# Editing a minibinder against a PilZ domain-containing protein

The target, a PilZ domain-containing protein from Chloroflexota (possibly one domain of it): MTERRVESRKKLMAFTTVRDKSQGALLGYLGNLTFHGLLVIGEKPLDVNARYTLQLDFPDALPDAHTRQMIIEARVARCIPDPENPREYNIGFEFLHVTQAQTNLIQSLLERYHFRYQD

The starting design, an 89-residue helical minibinder: MSEEEIEKLSDEELAELYREHKEEIKELVKKLKEAGGEDPEVQELIEYGKSGLNFIRSKLEKGEFHGALDIRQIRKALKALRKKLEELQ

Predicted structure:
């Protein structure tokens, strides 16, 4: 059934950092999120198939207020230069293993936020 | 100021640039509220601007500057706010 109600007022997801947790290095900013992966807008290319423990730091409190971050294992699925910003790369990550807790968190984020970029 | 020039700034010079952008966002948010504050699209952009203000405050408090990358995020917000304001005028 196609939902036709007025869409709830979702915030634009902005200013969320994505770091390589093992090194603490900033990889870039969150551009999109799905149940299967995420997009990072970064300044450095990453190798396809490289694996990372990603740390996302959200600027606002999440539901239940006990976390402002998500930590998730992923691999680089694609890395392409941004056609409009010559110093940016669009880095697509595919999640390696998503727990039920992480699924619930992603669901909550997707109910509250929308994104500038499409995956 | 170009991103190349931004990469050469000291932390003190970056902090001043952040403060300038903070004031620019504040003014744009004020003008957006006056021009179209009940429009849901305008409200979303006002919230984007407020998130940018919180981001700048956090950066200034912590001193954690990532050169041009951080400023680019702020400038993306500025561009979006300016574009909408021009459309309303």
């Amino acid at each position: 059934m196609t939902e036709r109600r007025v869409e709830s007022r979702k915030k634009l997801m902005a200013f969320t950092t994505v770091r390589d947790k093992s090194q603490g290095a900033l990889l870039g900013y969150l551009g999109n999120l799905t149940f299967h992966g995420l997009l990072v807008i970064g300044e450095k290319p990453l190798d396809v198939n490289a694996r990372y423990t990603l740390q996302l730091d959200f600027p606002d409190a999440l539901p239940d207020a006990h976390t402002r971050q998500m930590i998730i294992e992923a691999r680089v699925a694609r890395c392409i230069p941004d056609p409009e910003n010559p110093r940016e790369y669009n880095i697509g990550f595919e999640f390696l293993h998503v727990t039920q807790a992480q699924t619930n968190l992603i669901q909550s984020l997707l109910e509250r936020y929308h994104f500038r970029y499409q995956d | 100021m170009s991103e190349e020039e931004i990469e050469k700034l000291s932390d003190e010079e970056l902090a001043e640039l952040y403060r300038e952008h903070k004031e620019e966002i504040k003014e744009l948010v004020k003008k957006l509220k006056e021009a179209g504050g009940e429009d849901p699209e305008v409200q979303e952009l006002i919230e984007y601007g407020k998130s940018g203000l919180n981001f700048i405050r956090s950066k200034l408090e912590k001193g954690e500057f990532h050169g041009a990358l951080d400023i680019r995020q702020i400038r993306k917000a500025l561009k979006a706010l300016r574009k909408k304001l021009e459309e309303l005028q």

The site combines target strand residues, including R19, L26 and Y29, with loops bearing L12, A14, F15 and the charged E43, D60, R87, E88 and R116. Binder helix 3 lies against L12, A14 and F15, helix 4 crosses Y29 toward E43 and E88, and helix 1 reaches R87.

All structures and outcomes here come from computation, not from experiment. Each mutant is built on, and compared with, the best design so far, called the current lead.

## H66->N/L69->Q

This pair is predicted to be advantageous. In the binder's loop, N66 stays against target L26 and adds a hydrogen bond to target R19. On helix 4, Q69 keeps leucine's packing on target L26, Y29 and E43 and gains a backbone hydrogen bond to Y29. Amides may suit this partly polar surface, though neither edit is tested alone. The mutant becomes the current lead.

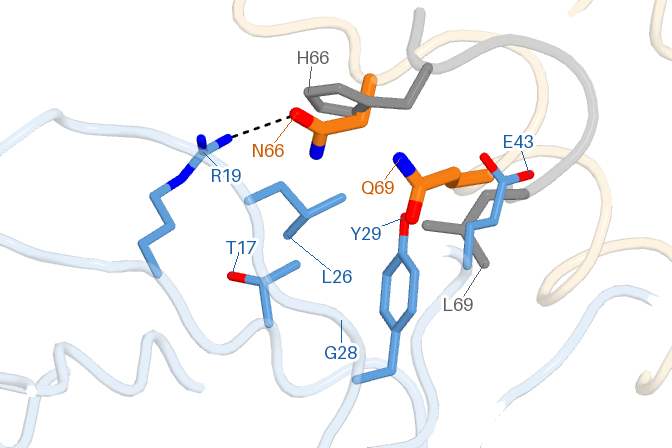
L69->Q and H66->N near target R19, L26, Y29 and E43, with old side chains gray, new ones orange and target residues blue. In every panel, a dashed line is a polar contact in that particular model; only those that persist from model to model count as bonds in the text.

## Y48->F/F55->Q

These helix 3 edits are predicted to be very damaging. F48 still covers target L12, A14 and F15, but lacks the hydroxyl that bonded to target R116. Q55 hydrogen-bonds to the backbone of target F15 but gives up an aromatic ring beside it. Binder R72 also loses its salt bridge to target E88, so several losses could contribute.

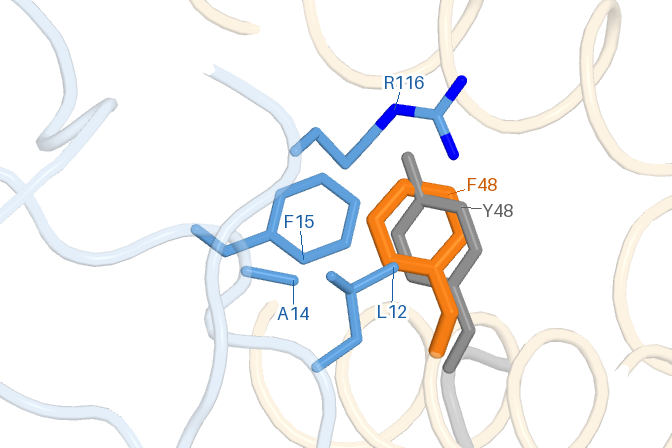
Y48->F beside target L12, A14, F15 and R116.

## E3->D/F55->L/Q73->I

By the model, this mutant is less likely to bind. Its direct contacts explain little: D3 keeps the salt bridge to target R87, L55 still meets target F15, and I73 still meets F15 and Y29. The cost may lie elsewhere, as backbone hydrogen bonds from binder Q69 and D70 to target Y29 disappear.

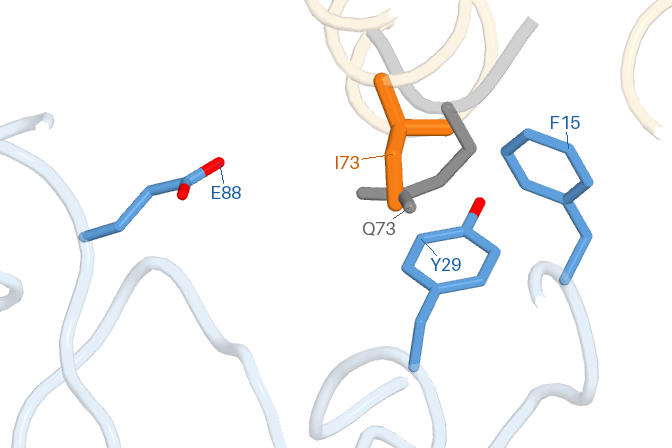
Q73->I near target F15, Y29 and E88.

## E3->D/D70->E

Both acids change length, and the pair is predicted to be tolerated, with no clear gain. On helix 1, D3 holds target R87 while escaping the like charge of target E43. On helix 4, E70 retains side-chain hydrogen bonding to target Y29 but loses the backbone bond. These effects may cancel, and the current lead stays.

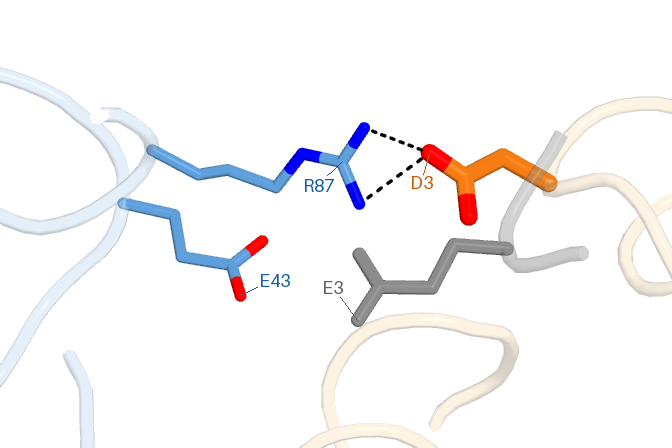
E3->D near target E43 and R87.

## P40->T/E44->K/E47->V

This helix 3 mutant is far less likely to bind, by the model, and it docks differently. Binder E44 had hydrogen-bonded to target H114, whereas K44 ends up near the like-charged target R19. V47 moves from the fringe of target K11 onto L26, G28 and Y29, and T40 loses proline's faint touch on target R9. Removing acids beside a basic target loop may destabilize the original pose.

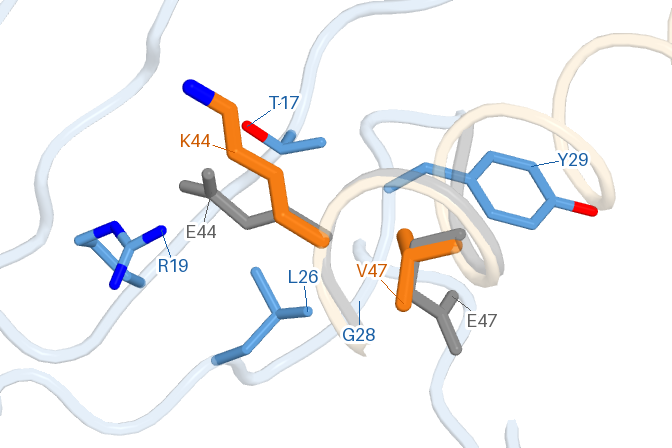
E47->V and E44->K near target R19, L26 and Y29, with the old binder laid onto the new pose.

## N66->H/Q73->R

Restoring histidine at 66 and placing arginine at 73 is predicted to be advantageous. H66 keeps the hydrogen bond to target R19, though not the packing on L26. R73 lies on target F15 and Y29, as glutamine did, and also hydrogen-bonds to the backbone of target A14. Arginine's long stem and polar tip plausibly suit aromatic rings bordered by exposed backbone. Both edits enter the current lead.

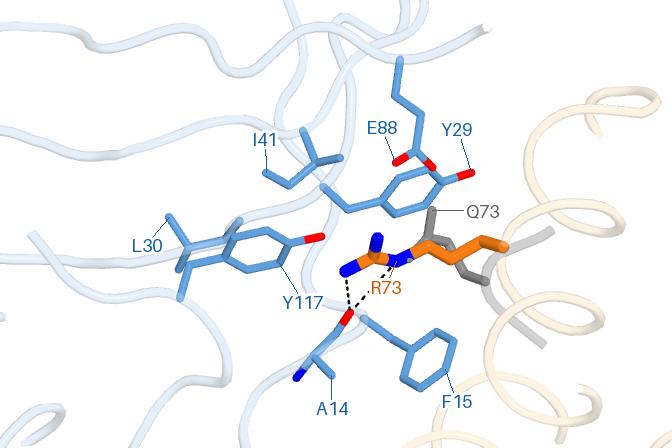
Q73->R among target A14, F15, Y29 and E88.

## Q43->E/E47->R/R73->K

The prediction for these edits is severely damaging. Binder position 43 loses its hydrogen bond to target R9. R47 bonds to the backbone of target S8 and K10, but brings positive charge to an already basic stretch. K73 reproduces arginine's contacts with target A14, F15 and Y29, so the contacts point more toward helix 3, without clearing lysine.

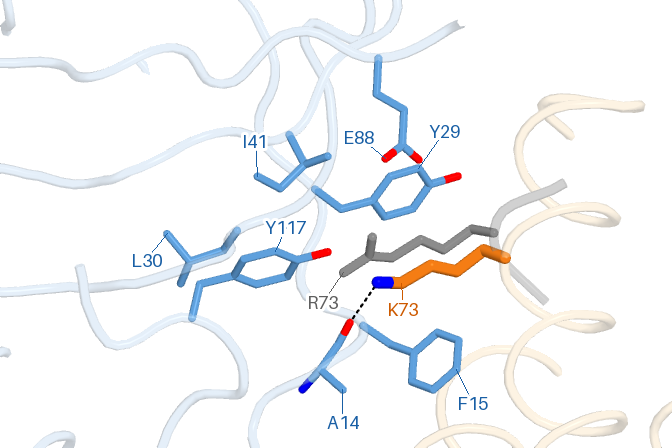
R73->K among target A14, F15, Y29 and E88.

## K59->Q/Q69->N/R72->K

The model makes this mutant much less likely to bind. Q59 removes a positive charge near target R19, which should be harmless. The shorter N69, however, no longer packs on target Y29 or E43, and K72 keeps the salt bridge to E43 but leaves target R87. Binder E3 loses R87 too. Helix 4 may need the reach of its longer side chains.

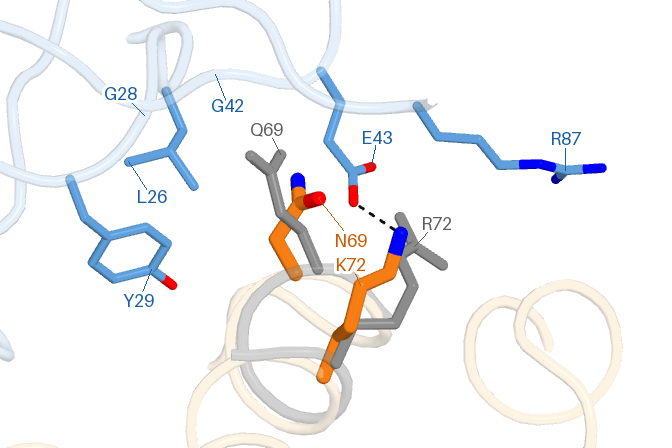
Q69->N and R72->K near target L26, Y29, E43 and R87.

## S51->M/R57->E

These helix 3 edits are predicted to be tolerated, leaving the outlook about the same. M51 gives up serine's hydrogen bond to the backbone of target L12 and spreads over target L12 through F15 and P59. E57 forfeits a salt bridge with target D60. Extra packing may offset the polar losses, and neither edit is kept.

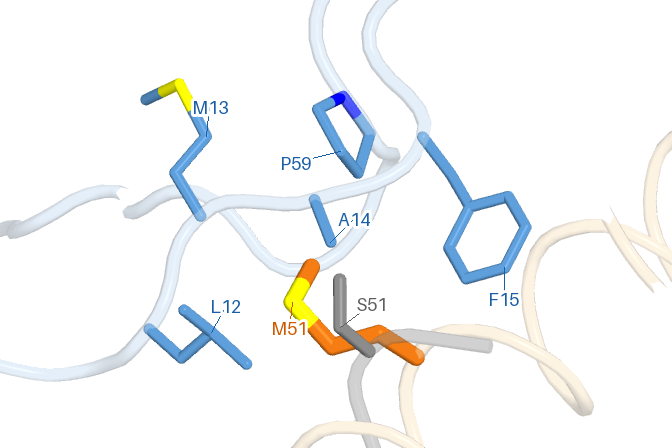
S51->M against target L12, M13, A14, F15 and P59.

## Y48->I/F55->L

Exchanging both rings for aliphatic side chains is predicted to be damaging. I48 retains target L12, A14 and F15 but no longer reaches R116, while L55 keeps target F15 and trades T17 for Y29. Binder S51, between them, loses its hold on target L12 and F15. Broad rings probably seat helix 3 better.

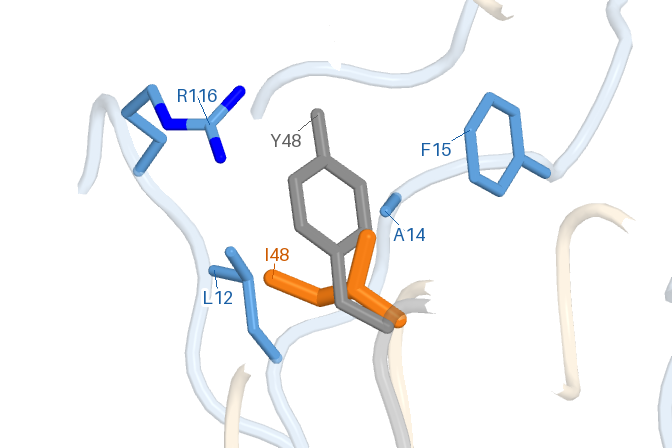
Y48->I near target L12, A14, F15 and R116, with the old binder laid onto the new pose.

## E3->D/E47->Q

This mutant is less likely to bind, by the model. D3 preserves the salt bridge to target R87. Q47 packs on target K11 and bonds to the backbone of L12, while binder S51 loses that same backbone partner. Since E3->D appeared in a tolerated pair, suspicion falls on Q47, which removes an acid beside a target lysine.

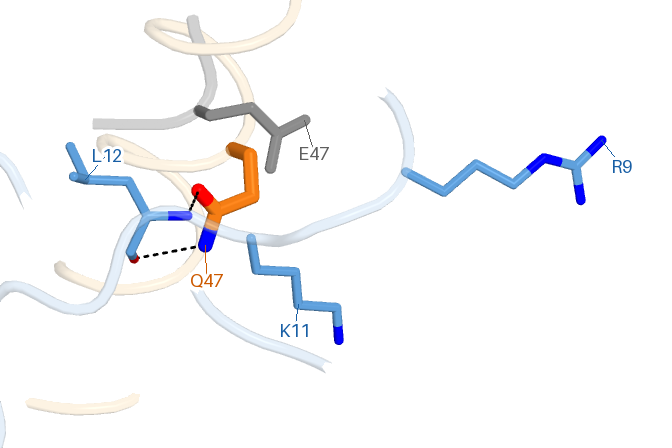
E47->Q near target R9, K11 and L12.

## N54->I/Q69->M/R72->W

Three hydrophobic replacements are predicted to be highly damaging. I54 cannot repeat asparagine's hydrogen bond to target D60. M69 packs like glutamine but loses the backbone bond to target Y29. W72 lies on target E43, R87 and E88 without arginine's salt bridge to E43. Covering charged groups without pairing them is a likely cost.

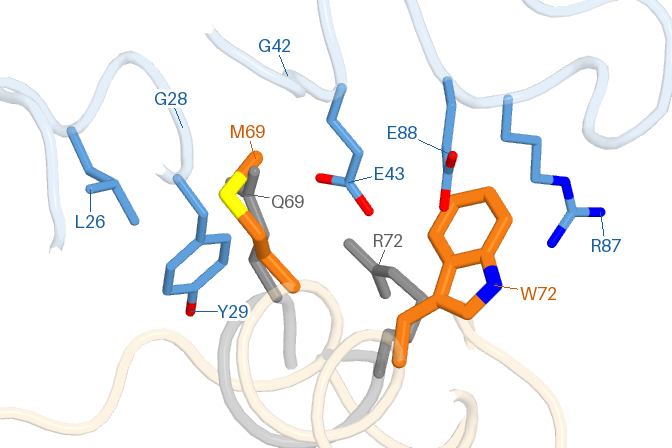
Q69->M and R72->W near target Y29, E43, R87 and E88.

## R72->D/R73->F

Replacing both helix 4 arginines leaves the binder far less likely to bind, by the model. D72 faces target E43 with a like charge where there was a salt bridge. F73 packs on target Y29 and I41 but abandons F15 and the backbone of A14. Repulsion and lost anchoring may both contribute.

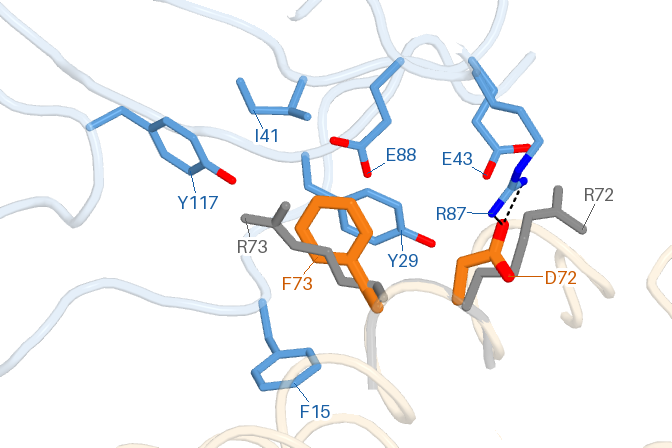
R73->F and R72->D near target F15, Y29, I41 and E43.

## F55->E/R72->Y

This pair is predicted to be very damaging, and the model cannot place the binder reliably. New contacts are therefore unknown. The edits remove the ring that rested on target F15 and T17 and the charge that paired with target E43, plausibly weakening both helices' grip.

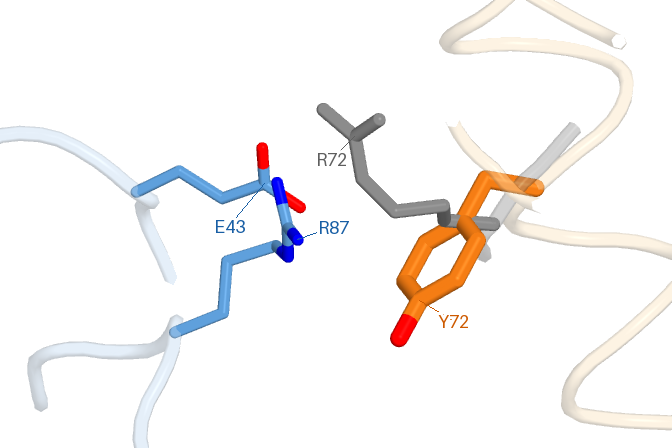
R72->Y near target E43 and R87, with the mutant laid onto the earlier design's pose.

## F55->Y/R72->V

Here the model finds the mutant much less likely to bind, again with no trustworthy docking. Y55 only adds a hydroxyl to the ring facing target F15 and T17, whereas V72 removes both the length and the charge that reached target E43. The latter looks more disruptive, although the pair cannot separate them.

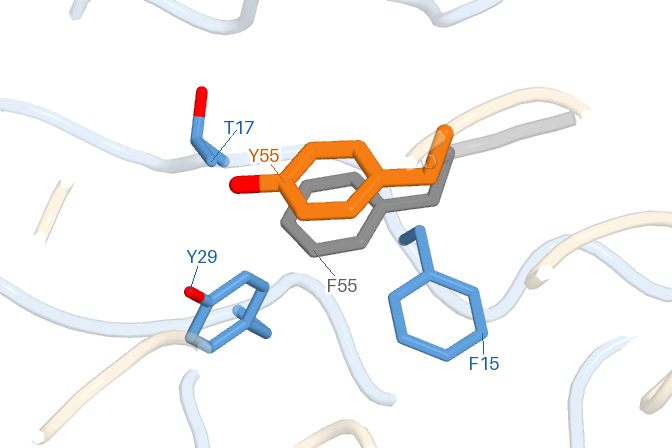
F55->Y near target F15, T17 and Y29.

## H66->R/R72->E

The combination is predicted to be strongly damaging. Neither new residue holds a steady contact, so the hydrogen bond to target R19 and the salt bridge to target E43 both vanish. Each edit matches the charge of its former partner, which probably keeps them apart.

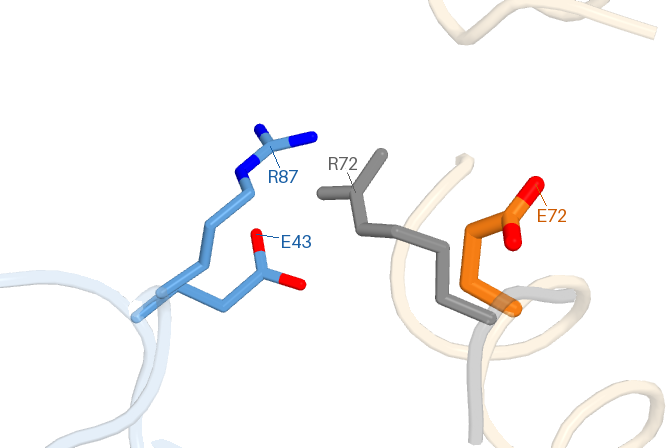
R72->E near target E43 and R87.

## Q69->W/R73->Q

By the model, this mutant is far less likely to bind. W69 spreads over target Y29, G42, E43 and E88, but loses L26 and the backbone bond to Y29. Q73 keeps its packing on target F15 and Y29 without reaching the A14 backbone. Earlier leads carried Q73, so tryptophan's bulk is the stronger suspect.

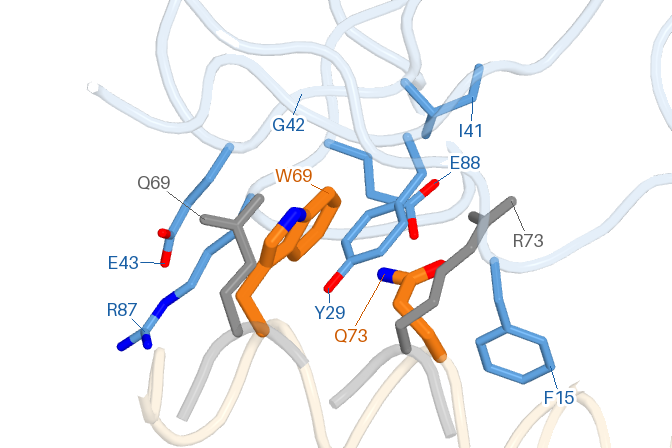
Q69->W and R73->Q near target F15, Y29, E43 and E88.

## K22->L/K59->Q/E64->Q

These edits are predicted to be advantageous. Q59 removes the like charge near target R19, and Q64, in the binder's loop, gains a hydrogen bond to R19 that glutamate did not make. Position 22, on helix 2, has no steady target contact before or after. Elsewhere, binder E7 and E47 form salt bridges with target R87 and K11.

A better environment for R19 may explain the gain, though no edit is isolated. It also suggests that the helix 4 edits caused the loss when K59->Q appeared earlier. This mutant becomes the current lead.

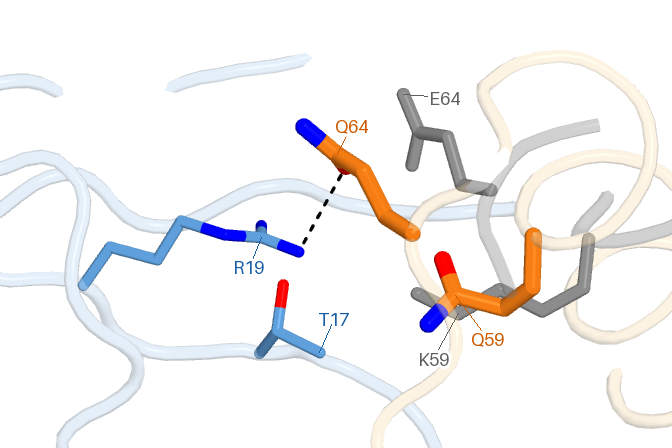
K59->Q and E64->Q near target T17 and R19.

## Q69->H/R72->Y/R73->L

This helix 4 mutant is predicted to be severely damaging, and its pose shifts. H69 leaves target Y29 and E43 for L26. Y72 packs around target Y29 and bonds to the backbone of I41, while L73 covers target F15, T17 and Y29. The new packing apparently cannot replace the arginines' salt bridges to target E43 and E88.

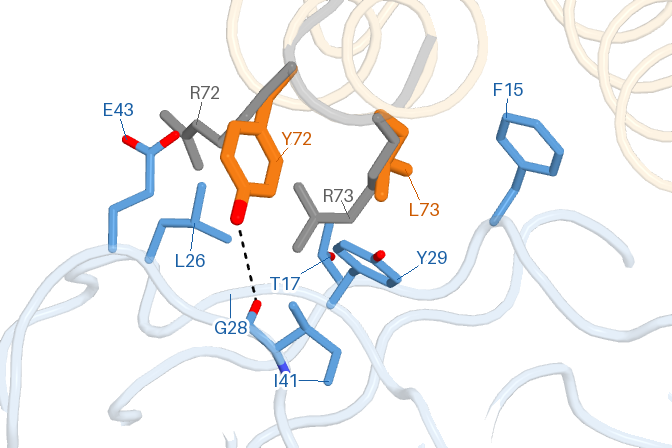
R72->Y and R73->L near target F15, Y29, I41 and E43, with the old binder laid onto the new pose.

## The final design

The best design overall carries K22->L/K59->Q/E64->Q/L69->Q/Q73->R, with position 66 back at histidine. It is far more likely to bind than the starting design, by the model, and its predicted interface is confident.

Its sequence: MSEEEIEKLSDEELAELYREHLEEIKELVKKLKEAGGEDPEVQELIEYGKSGLNFIRSQLEKGQFHGAQDIRRIRKALKALRKKLEELQ

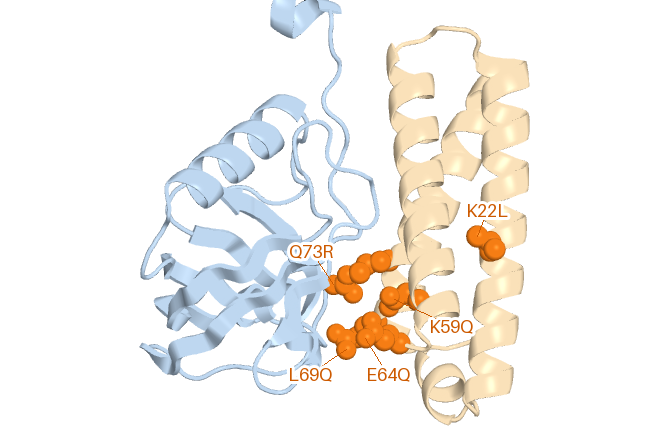
The final complex, with the target pale blue, the binder pale orange and side chains that differ from the start as orange spheres.

## What this target wants

The predictions favor an aromatic center with well-matched polar surroundings, although edits always came in groups, so individual roles remain inferences. On binder helix 3, they favor Y48 across target L12, A14 and F15, with its hydroxyl toward R116, and F55 against F15. Binder position 51 appears to accept serine or methionine.

On helix 4, they favor Q69 and an acid at 70 against target Y29, R72 paired with target E43 and E88, and R73 lying across target F15 and Y29 within reach of E88. Every mutant that replaces R72 fares much worse, even the one with lysine.

At the rim, the model prefers neutral polar side chains at binder positions 59, 64 and 66 around target R19. It also favors keeping binder N54 toward target D60, acids at 3 and 7 toward target R87, and E44 and E47 toward target H114 and K11.

The predictions argue against giving up the helix 3 rings, shortening or enlarging binder Q69, trading polar partners for hydrophobic bulk, and placing positive charge near target K11 or R19 or an acid at binder position 72.